Researcher: The target is a DRBM domain-containing protein from Lactarius akahatsu: MSCPVDPVRDLNNYLQGHSRGNLTTLLSWETTQQGPPHQVMHYATAKFQGQGIGYGNGLSKGMAKAMATAEALQYLRQMYPN

The starting antibody Fv has heavy (H:) and light (L:) chains, each numbered sequentially: VH: QVQLQESGPGLVAPSQSLSITCTVSGFSLTLAKVNWVRQPPGKGLEWLGMIDLFGTTTYNSALKSRLSISKDNSKSQVFLKMNSLHTDDTARYYCARMERFSLDYWGQGTTVTVSS VL: DIVLTQSPASLSASVGETVTITCRASGNIKNILAWYQQKQGKSPQLLVYYASTLADGVPSRFSGSGSGTQYSLKINSLQPDDFGSYYCQHYDKKLTFGGGTKLEIK

Predicted starting complex, target first:
């Protein structure tokens, strides 16, 4: 069984590996969940400078956060290219 | 405070083009998605298109050939252009900010009448 | 593309009653469903997002529910200020609105 892609780790590597570590203090995540125990849906927002730039949902907190982080990383790479 | 405001021509002749400007404040266009929505008199809401943080656009498939959305981040403005107008394009036109897959702030809208 | 079908298209109810408006999606939309209220002559205002989360400032007599393809907006103890039109909305790369429900107070 292969490990899933980990967008949060990829974002952290991007920020650290290119001397962009100071941007990590501007990032935060919010998560929520709703629904009955057998049908819980999780929602995540990746925020940059307090503003949401990536959104996700999924059957687990990790899936929602991963989706939100993947979108945010896509925009951060374009805002802060190598 | 988040605000959006549309400014348009009011009256436009058929076959001409429509240009509407959405001026925003209280948030940065470099970090937000903005949508255009219209509403013909007495009718429901129709999504026209969206522009994302990077300037990538997505359009209503039925209208795509006539629509163009662009923005100027430094002026805090989003632009809607629609070509080849018909009287059926008479509507109130809105811009709105997207958060959490929904439109959390809307402008007041601007009415455009397409008539000879 | 996802199609949203609202019902009923219109309804009349008295102050104090409870009403329910439905929104059916043509495929599973995974609770990515919002509700808007539009009073006559005004811009739409967000009521509910994520199917059941109330937007800031929205009275608790409004509630959203549902999952999969079937969603509802419930208004308990209807007030005169609730008169207007209601729209559901989904987003997946493109944004789609339901046809609307006009609520008239008797």

Modeller: All the structures, and the effect of each substitution, come from computer prediction rather than measurement.

Researcher: The first mutant is L:Tyr50 to Thr, in CDR-L2, where the tyrosine rests against target Tyr43. What happens?

Modeller: Computed binding goes down sharply, and the antibody can no longer be placed reliably on the target. Threonine is probably too short to replace the contact between two aromatic rings.

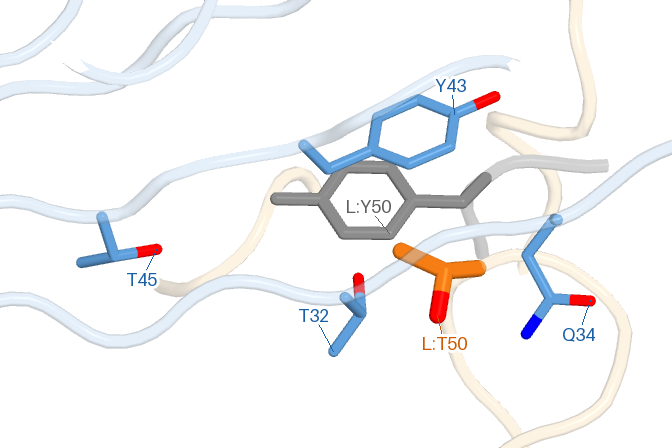
L:Tyr50 to Thr, with the old side chain in gray, the new one in orange, and target Thr32, Gln34, Tyr43 and Thr45 in blue. Throughout, dashed lines are the polar contacts of just the one model drawn; the text counts only contacts that most of the models share.

Researcher: What about L:Tyr50 to Val together with H:Phe54 to Pro? That CDR-H2 phenylalanine lies against Tyr75 and Gln78 on a target helix.

Modeller: The pair is expected to hurt badly, and no dependable structure of the complex emerges. Each substitution removes an aromatic ring from the interface, and proline also restricts the backbone, but this mutant cannot separate their effects.

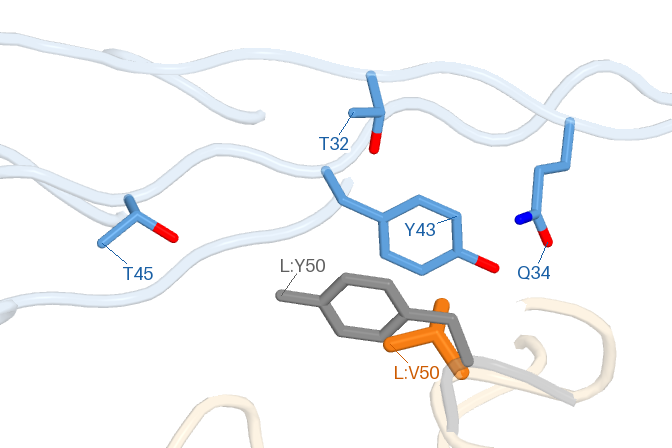
L:Tyr50 to Val near target Gln34 and Tyr43, with the mutant laid onto the earlier design's pose.

Researcher: And L:Tyr50 to Val alone, opposite target Tyr43?

Modeller: That is enough to send computed binding far down, again with the placement uncertain. Valine is about the size of threonine but nonpolar, so the shared problem seems to be the loss of the large side chain.

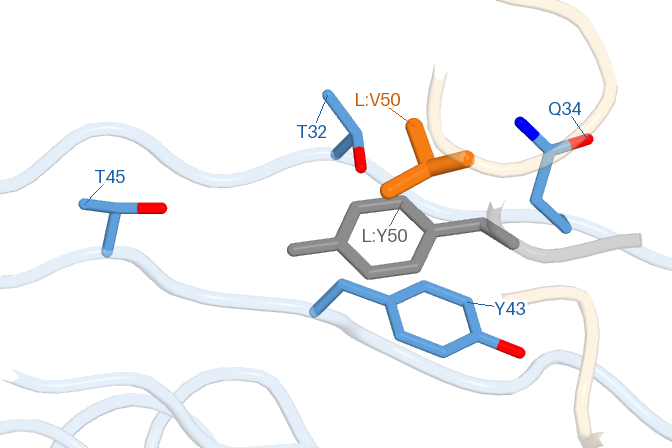
L:Tyr50 to Val beside target Gln34, Tyr43 and Thr45.

Researcher: Next come H:Ala32 to Thr and H:Phe54 to Tyr. The alanine, in CDR-H1, only grazes target Gln51, while the phenylalanine meets target Tyr75 and Gln78.

Modeller: Computed binding goes down, so the starting design remains the parent sequence. The new contacts are too uncertain to read. An added hydroxyl may be awkward against the helix, or threonine may crowd its loop.

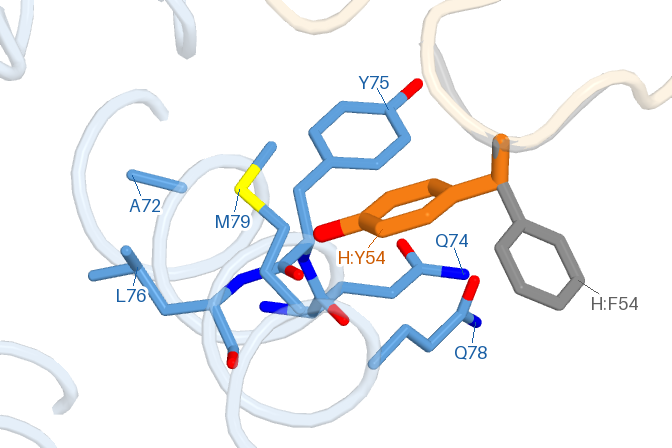
H:Phe54 to Tyr, overlaid on the earlier pose, near target Tyr75, Gln78 and Met79.

Researcher: How about H:Ser28 to Thr with L:Lys30 to Trp? The serine, in CDR-H1, brushes target Gln51, and the lysine, in CDR-L1, has a backbone hydrogen bond to target Asn57.

Modeller: This is expected to help, and the mutant becomes the parent sequence. H:Thr28 forms a backbone hydrogen bond to target Gln51, and L:Trp30 keeps the one to target Asn57. Elsewhere, H:Leu31 gains contact with target Phe48, while H:Asp52 stops resting against target Tyr75. Threonine may steady its loop and tryptophan offers more surface to bury, though neither can take the credit yet.

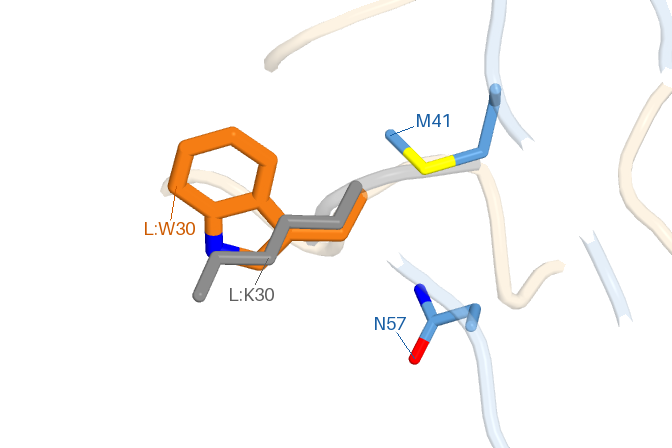
L:Lys30 to Trp with target Met41 and Asn57.

Researcher: Now take H:Leu53 to Phe and H:Phe101 to Arg. The leucine, in CDR-H2, touches target Ile53 and Tyr75, and the phenylalanine, in CDR-H3, leans on target Tyr55.

Modeller: Computed binding goes up, and both substitutions are carried forward. H:Phe53 keeps the same partners. H:Arg101 still lies against target Tyr55, but adds hydrogen bonds to that residue's backbone and to target Asn57, plus a salt bridge to target Glu71. CDR-H1 changes its contacts too: H:Thr30 gains a backbone hydrogen bond to target Tyr75, H:Thr28 and H:Leu31 lose theirs to target Gln51, and H:Leu31 leaves target Phe48.

Arginine plausibly suits this spot because it can lie along a ring while its charged tip reaches polar groups, though the gain belongs to the pair.

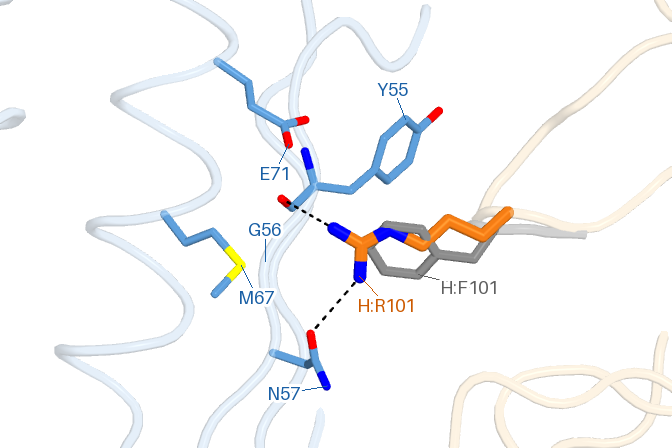
H:Phe101 to Arg among target Tyr55, Asn57 and Glu71.

Researcher: What does reverting L:Trp30 to Lys do? In this parent sequence, the tryptophan touches target Met41 and has its backbone bond to target Asn57.

Modeller: It is expected to hurt a great deal, leaving no trustworthy bound arrangement. This suggests that tryptophan contributes to the earlier gain. Lysine can make the same backbone bond, so the difference probably lies in the bulky ring, though which contact matters is unclear.

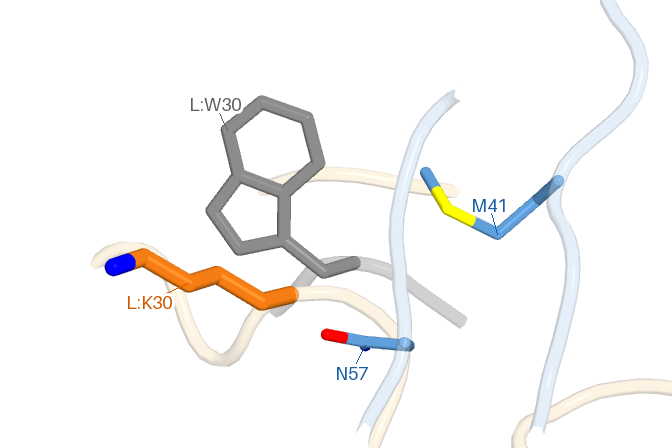
L:Trp30 to Lys next to target Met41 and Asn57.

Researcher: Consider H:Arg100 to Ala with L:Tyr50 to Phe. The CDR-H3 arginine forms a salt bridge with target Glu30 and lies on target Tyr55, close to the like charge of target Lys47. The tyrosine contacts target Tyr43 and has a backbone hydrogen bond to target Gln34.

Modeller: Computed binding falls steeply, and the complex is too uncertain to describe. Losing arginine's salt bridge and packing may outweigh any relief from charge repulsion. The missing tyrosine hydroxyl could also matter.

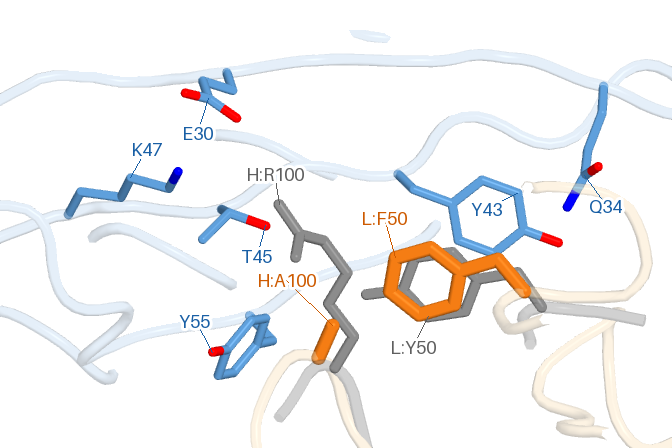
L:Tyr50 to Phe and H:Arg100 to Ala, with target Glu30, Gln34, Tyr43, Lys47 and Tyr55.

Researcher: What of H:Phe53 to Trp, against target Ile53 and Tyr75, combined with H:Arg100 to Lys, against target Glu30 and Tyr55?

Modeller: Together they are expected to hurt severely. Yet tryptophan keeps the same partners, and lysine retains both the salt bridge and the packing, so the contacts do not explain the drop. The larger ring may fit less well, or lysine may be a poor stand-in for arginine's flat tip.

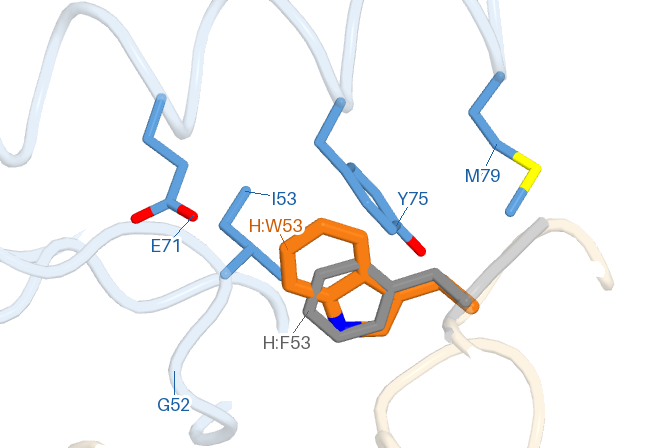
H:Phe53 to Trp near target Ile53, Tyr75 and Met79.

Researcher: And H:Arg101 to Gly, at the position that reaches target Tyr55, Asn57 and Glu71?

Modeller: There is a large fall in computed binding, with no reliable placement. Glycine has no side chain for packing or a salt bridge, and its flexibility may also loosen CDR-H3.

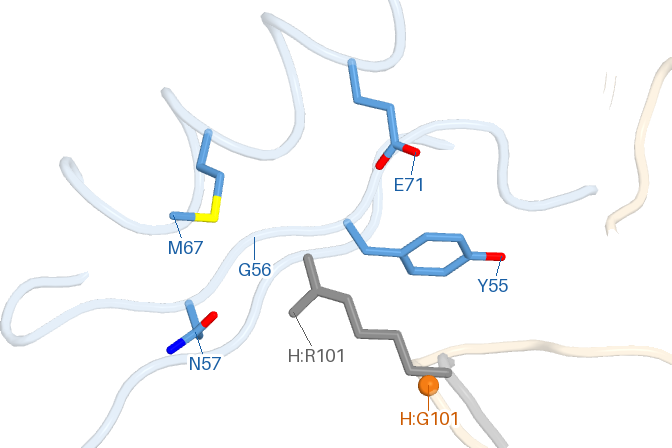
H:Arg101 to Gly with target Tyr55, Asn57 and Glu71.

Researcher: Suppose the substitutions are H:Phe53 to Tyr and H:Phe54 to Trp. The first ring sits against target Ile53 and Tyr75, the second against target Tyr75, Gln78 and Met79.

Modeller: Computed binding goes far down, and the new contacts cannot be assigned. Both residues remain aromatic, so this patch seems sensitive to size or added polarity at one or both positions.

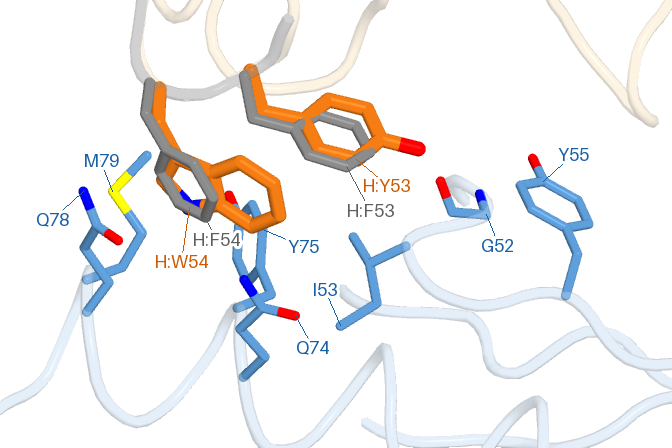
H:Phe53 to Tyr and H:Phe54 to Trp, laid onto the earlier pose, with target Ile53, Tyr75, Gln78 and Met79.

Researcher: How does H:Phe53 to Ile fare alone, facing target Ile53 and Tyr75?

Modeller: It is expected to hurt greatly. Isoleucine still touches both residues, and H:Leu31 gains contacts with target Phe48, Gln51 and Met79. However, H:Thr30 loses its backbone bond to target Tyr75, and H:Arg101 loses its salt bridge to target Glu71. The phenyl ring may therefore seat the heavy chain so that those interactions can form.

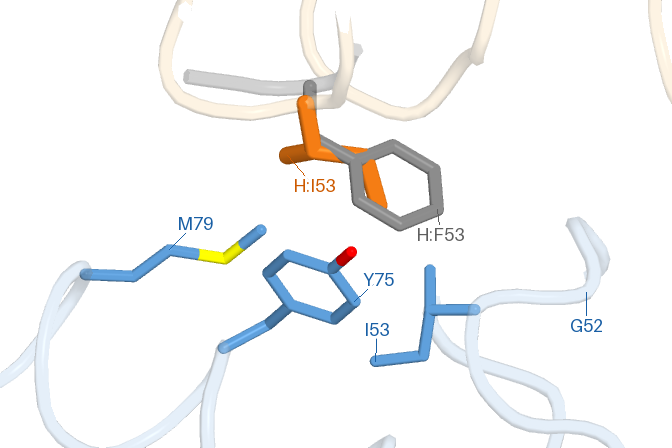
H:Phe53 to Ile beside target Ile53, Tyr75 and Met79.

Researcher: Another mutant joins H:Thr28 to Ser with H:Phe53 to Tyr. The threonine now has no consistent target contact, and the phenylalanine has its usual partners, target Ile53 and Tyr75.

Modeller: Computed binding drops a long way, without a credible bound structure. Both mutants containing H:Tyr53 fare badly, which hints that its hydroxyl is unwelcome, but each carries a second substitution.

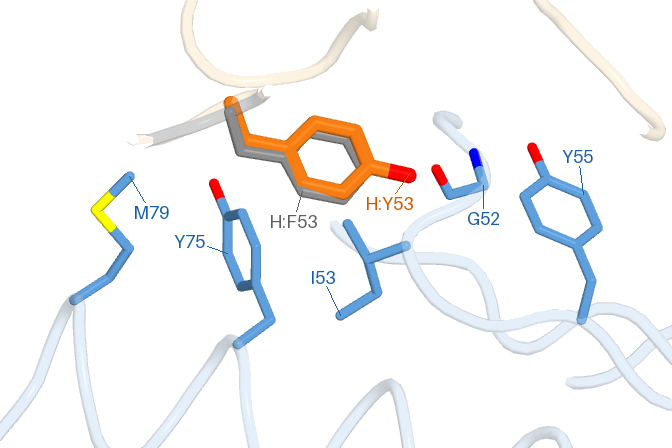
H:Phe53 to Tyr, superimposed on the earlier pose, near target Ile53, Tyr55 and Tyr75.

Researcher: What about H:Arg97 to Phe plus L:Thr53 to Leu? The arginine, in CDR-H3, has only a glancing contact with target Gln51. The threonine, in CDR-L2, hydrogen bonds to target Gln34.

Modeller: These are expected to hurt heavily, and the antibody's position becomes uncertain. Leucine has no hydroxyl to offer target Gln34, and the arginine may support the shape of its own loop. Either loss could be responsible.

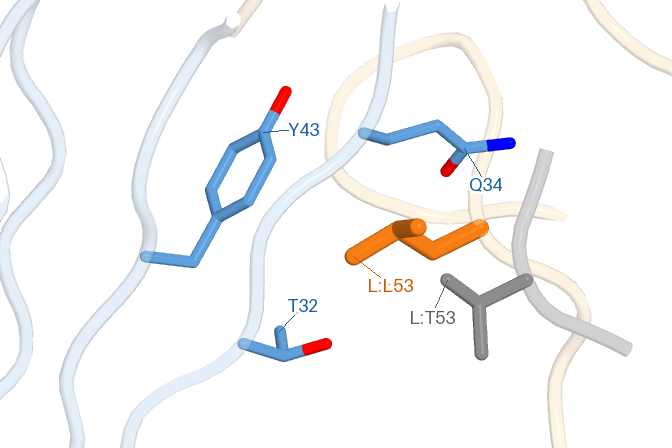
L:Thr53 to Leu with target Thr32, Gln34 and Tyr43.

Researcher: And H:Phe54 to Met, where the ring covers target Tyr75, Gln78 and Met79?

Modeller: Computed binding goes down. Methionine reaches the same residues, H:Lys33 gains a salt bridge to target Glu71 and contact with target Tyr75, and H:Asp52 hydrogen bonds to that tyrosine. Meanwhile, H:Thr30 loses its bond to it, and L:Trp30 parts from target Met41. A rigid ring may fit this helix better than a flexible chain does.

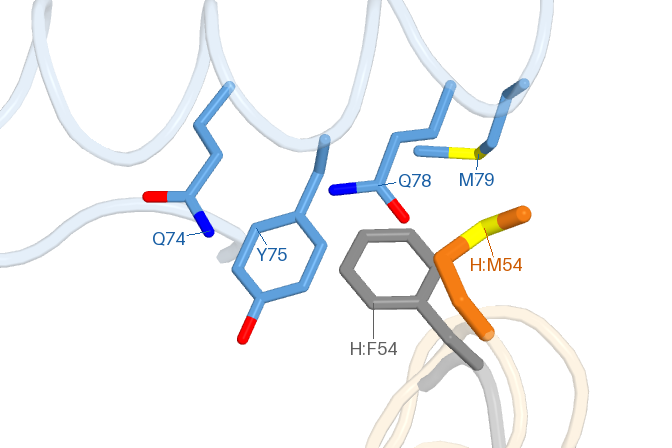
H:Phe54 to Met against target Tyr75, Qln78 and Met79.

Researcher: Then there is H:Thr57 to Ala, a CDR-H2 position with no lasting target contact.

Modeller: That is expected to help, and it enters the parent sequence. Alanine makes no lasting contact either, and L:Trp30 loses its touch on target Met41, so the contacts do not account for the gain. An indirect effect on the loop is possible, and the contact with target Met41 appears dispensable.

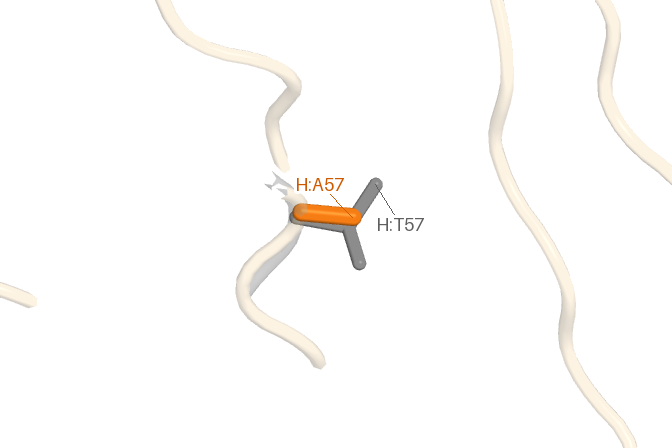
H:Thr57 to Ala, with no target residue near enough to be drawn.

Researcher: What follows from H:Leu31 to Gln with H:Phe53 to Val? The leucine now rests on target Gln49 and Gln51, and the phenylalanine on target Ile53 and Tyr75.

Modeller: Computed binding goes down sharply, and no arrangement is predicted with confidence. Valine, like isoleucine, lacks the ring this site seems to favor, although making H:Leu31 polar may contribute.

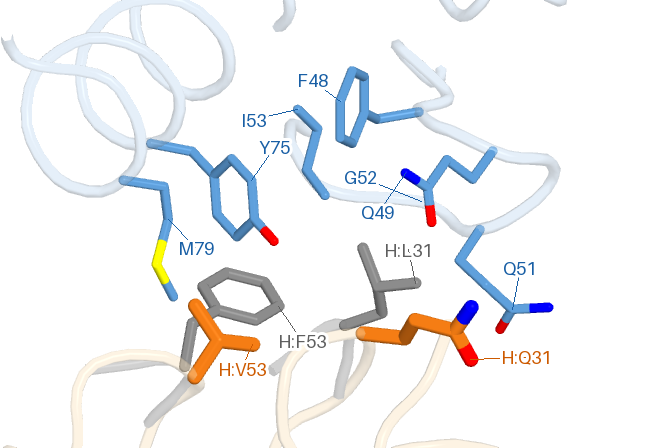
H:Leu31 to Gln and H:Phe53 to Val, laid onto the earlier pose, with target Gln49, Gln51, Ile53 and Tyr75.

Researcher: How about H:Arg101 to Val with L:Trp30 to Gln? The arginine engages target Tyr55, Asn57 and Glu71, and the tryptophan has its backbone bond to target Asn57.

Modeller: The combination is expected to hurt. H:Val101 holds no steady contact, and L:Gln30 only skims target Tyr43 and Asn57. L:Ile32 also loses target Asn57, although H:Arg100 gains a backbone hydrogen bond to target Tyr55. The thinner network around target Asn57 and Glu71 is a likely cause, but each substitution's share is unknown.

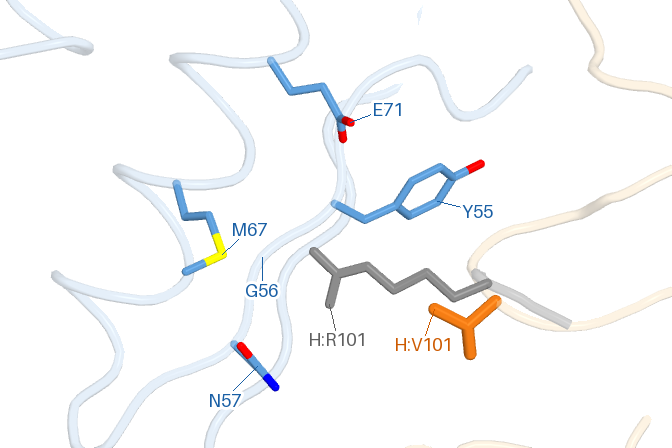
H:Arg101 to Val near target Tyr55, Asn57 and Glu71.

Researcher: Which design comes out best overall?

Modeller: The one carrying H:Ser28 to Thr, H:Leu53 to Phe, H:Thr57 to Ala, H:Phe101 to Arg and L:Lys30 to Trp. Its computed binding is far above that of the start, and its interface is predicted with moderate confidence.

Its sequence is: VH: QVQLQESGPGLVAPSQSLSITCTVSGFTLTLAKVNWVRQPPGKGLEWLGMIDFFGTATYNSALKSRLSISKDNSKSQVFLKMNSLHTDDTARYYCARMERRSLDYWGQGTTVTVSS VL: DIVLTQSPASLSASVGETVTITCRASGNIWNILAWYQQKQGKSPQLLVYYASTLADGVPSRFSGSGSGTQYSLKINSLQPDDFGSYYCQHYDKKLTFGGGTKLEIK

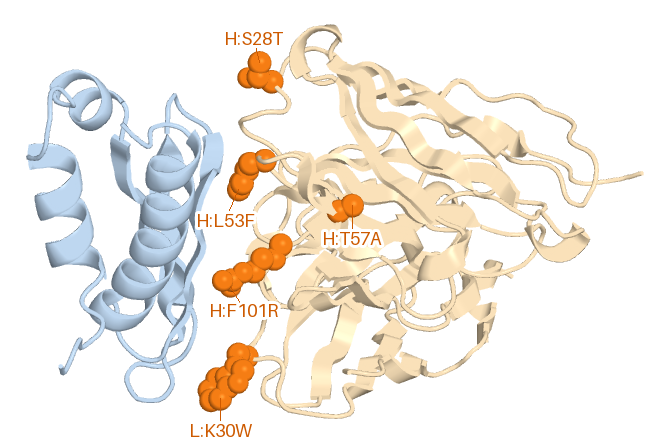
The whole final complex, with the target in pale blue, the binder in pale orange and the side chains that differ from the start as orange spheres.

Researcher: So what does this target want from a binder?

Modeller: The predictions favor aromatic packing on either side of a polar centre. On one side, phenylalanines at H:53 and H:54 cover target Ile53 and the helix bearing Tyr75, Gln78 and Met79, with H:Thr30 and H:Leu31 adding contacts nearby. In the centre, H:Arg101 links target Tyr55, Asn57 and Glu71, while H:Glu99 and H:Arg100 also engage target Tyr55. On the other side, L:Tyr50 and L:Asn31 meet target Tyr43, the small polar L:Ser52 and L:Thr53 hydrogen bond to target Gln34, and tryptophan is preferred at L:30. Away from the contacts, alanine is favored over threonine at H:57.

The clearest things to avoid are small branched residues at L:50, lysine at L:30, glycine at H:101, isoleucine at H:53 and methionine at H:54. Larger or more polar rings at H:53 and H:54, and replacements for H:Arg100, also look unfavorable, though that evidence comes only from paired substitutions. Side-chain shape seems to matter here, since a replacement can touch the same target residues and still lower computed binding.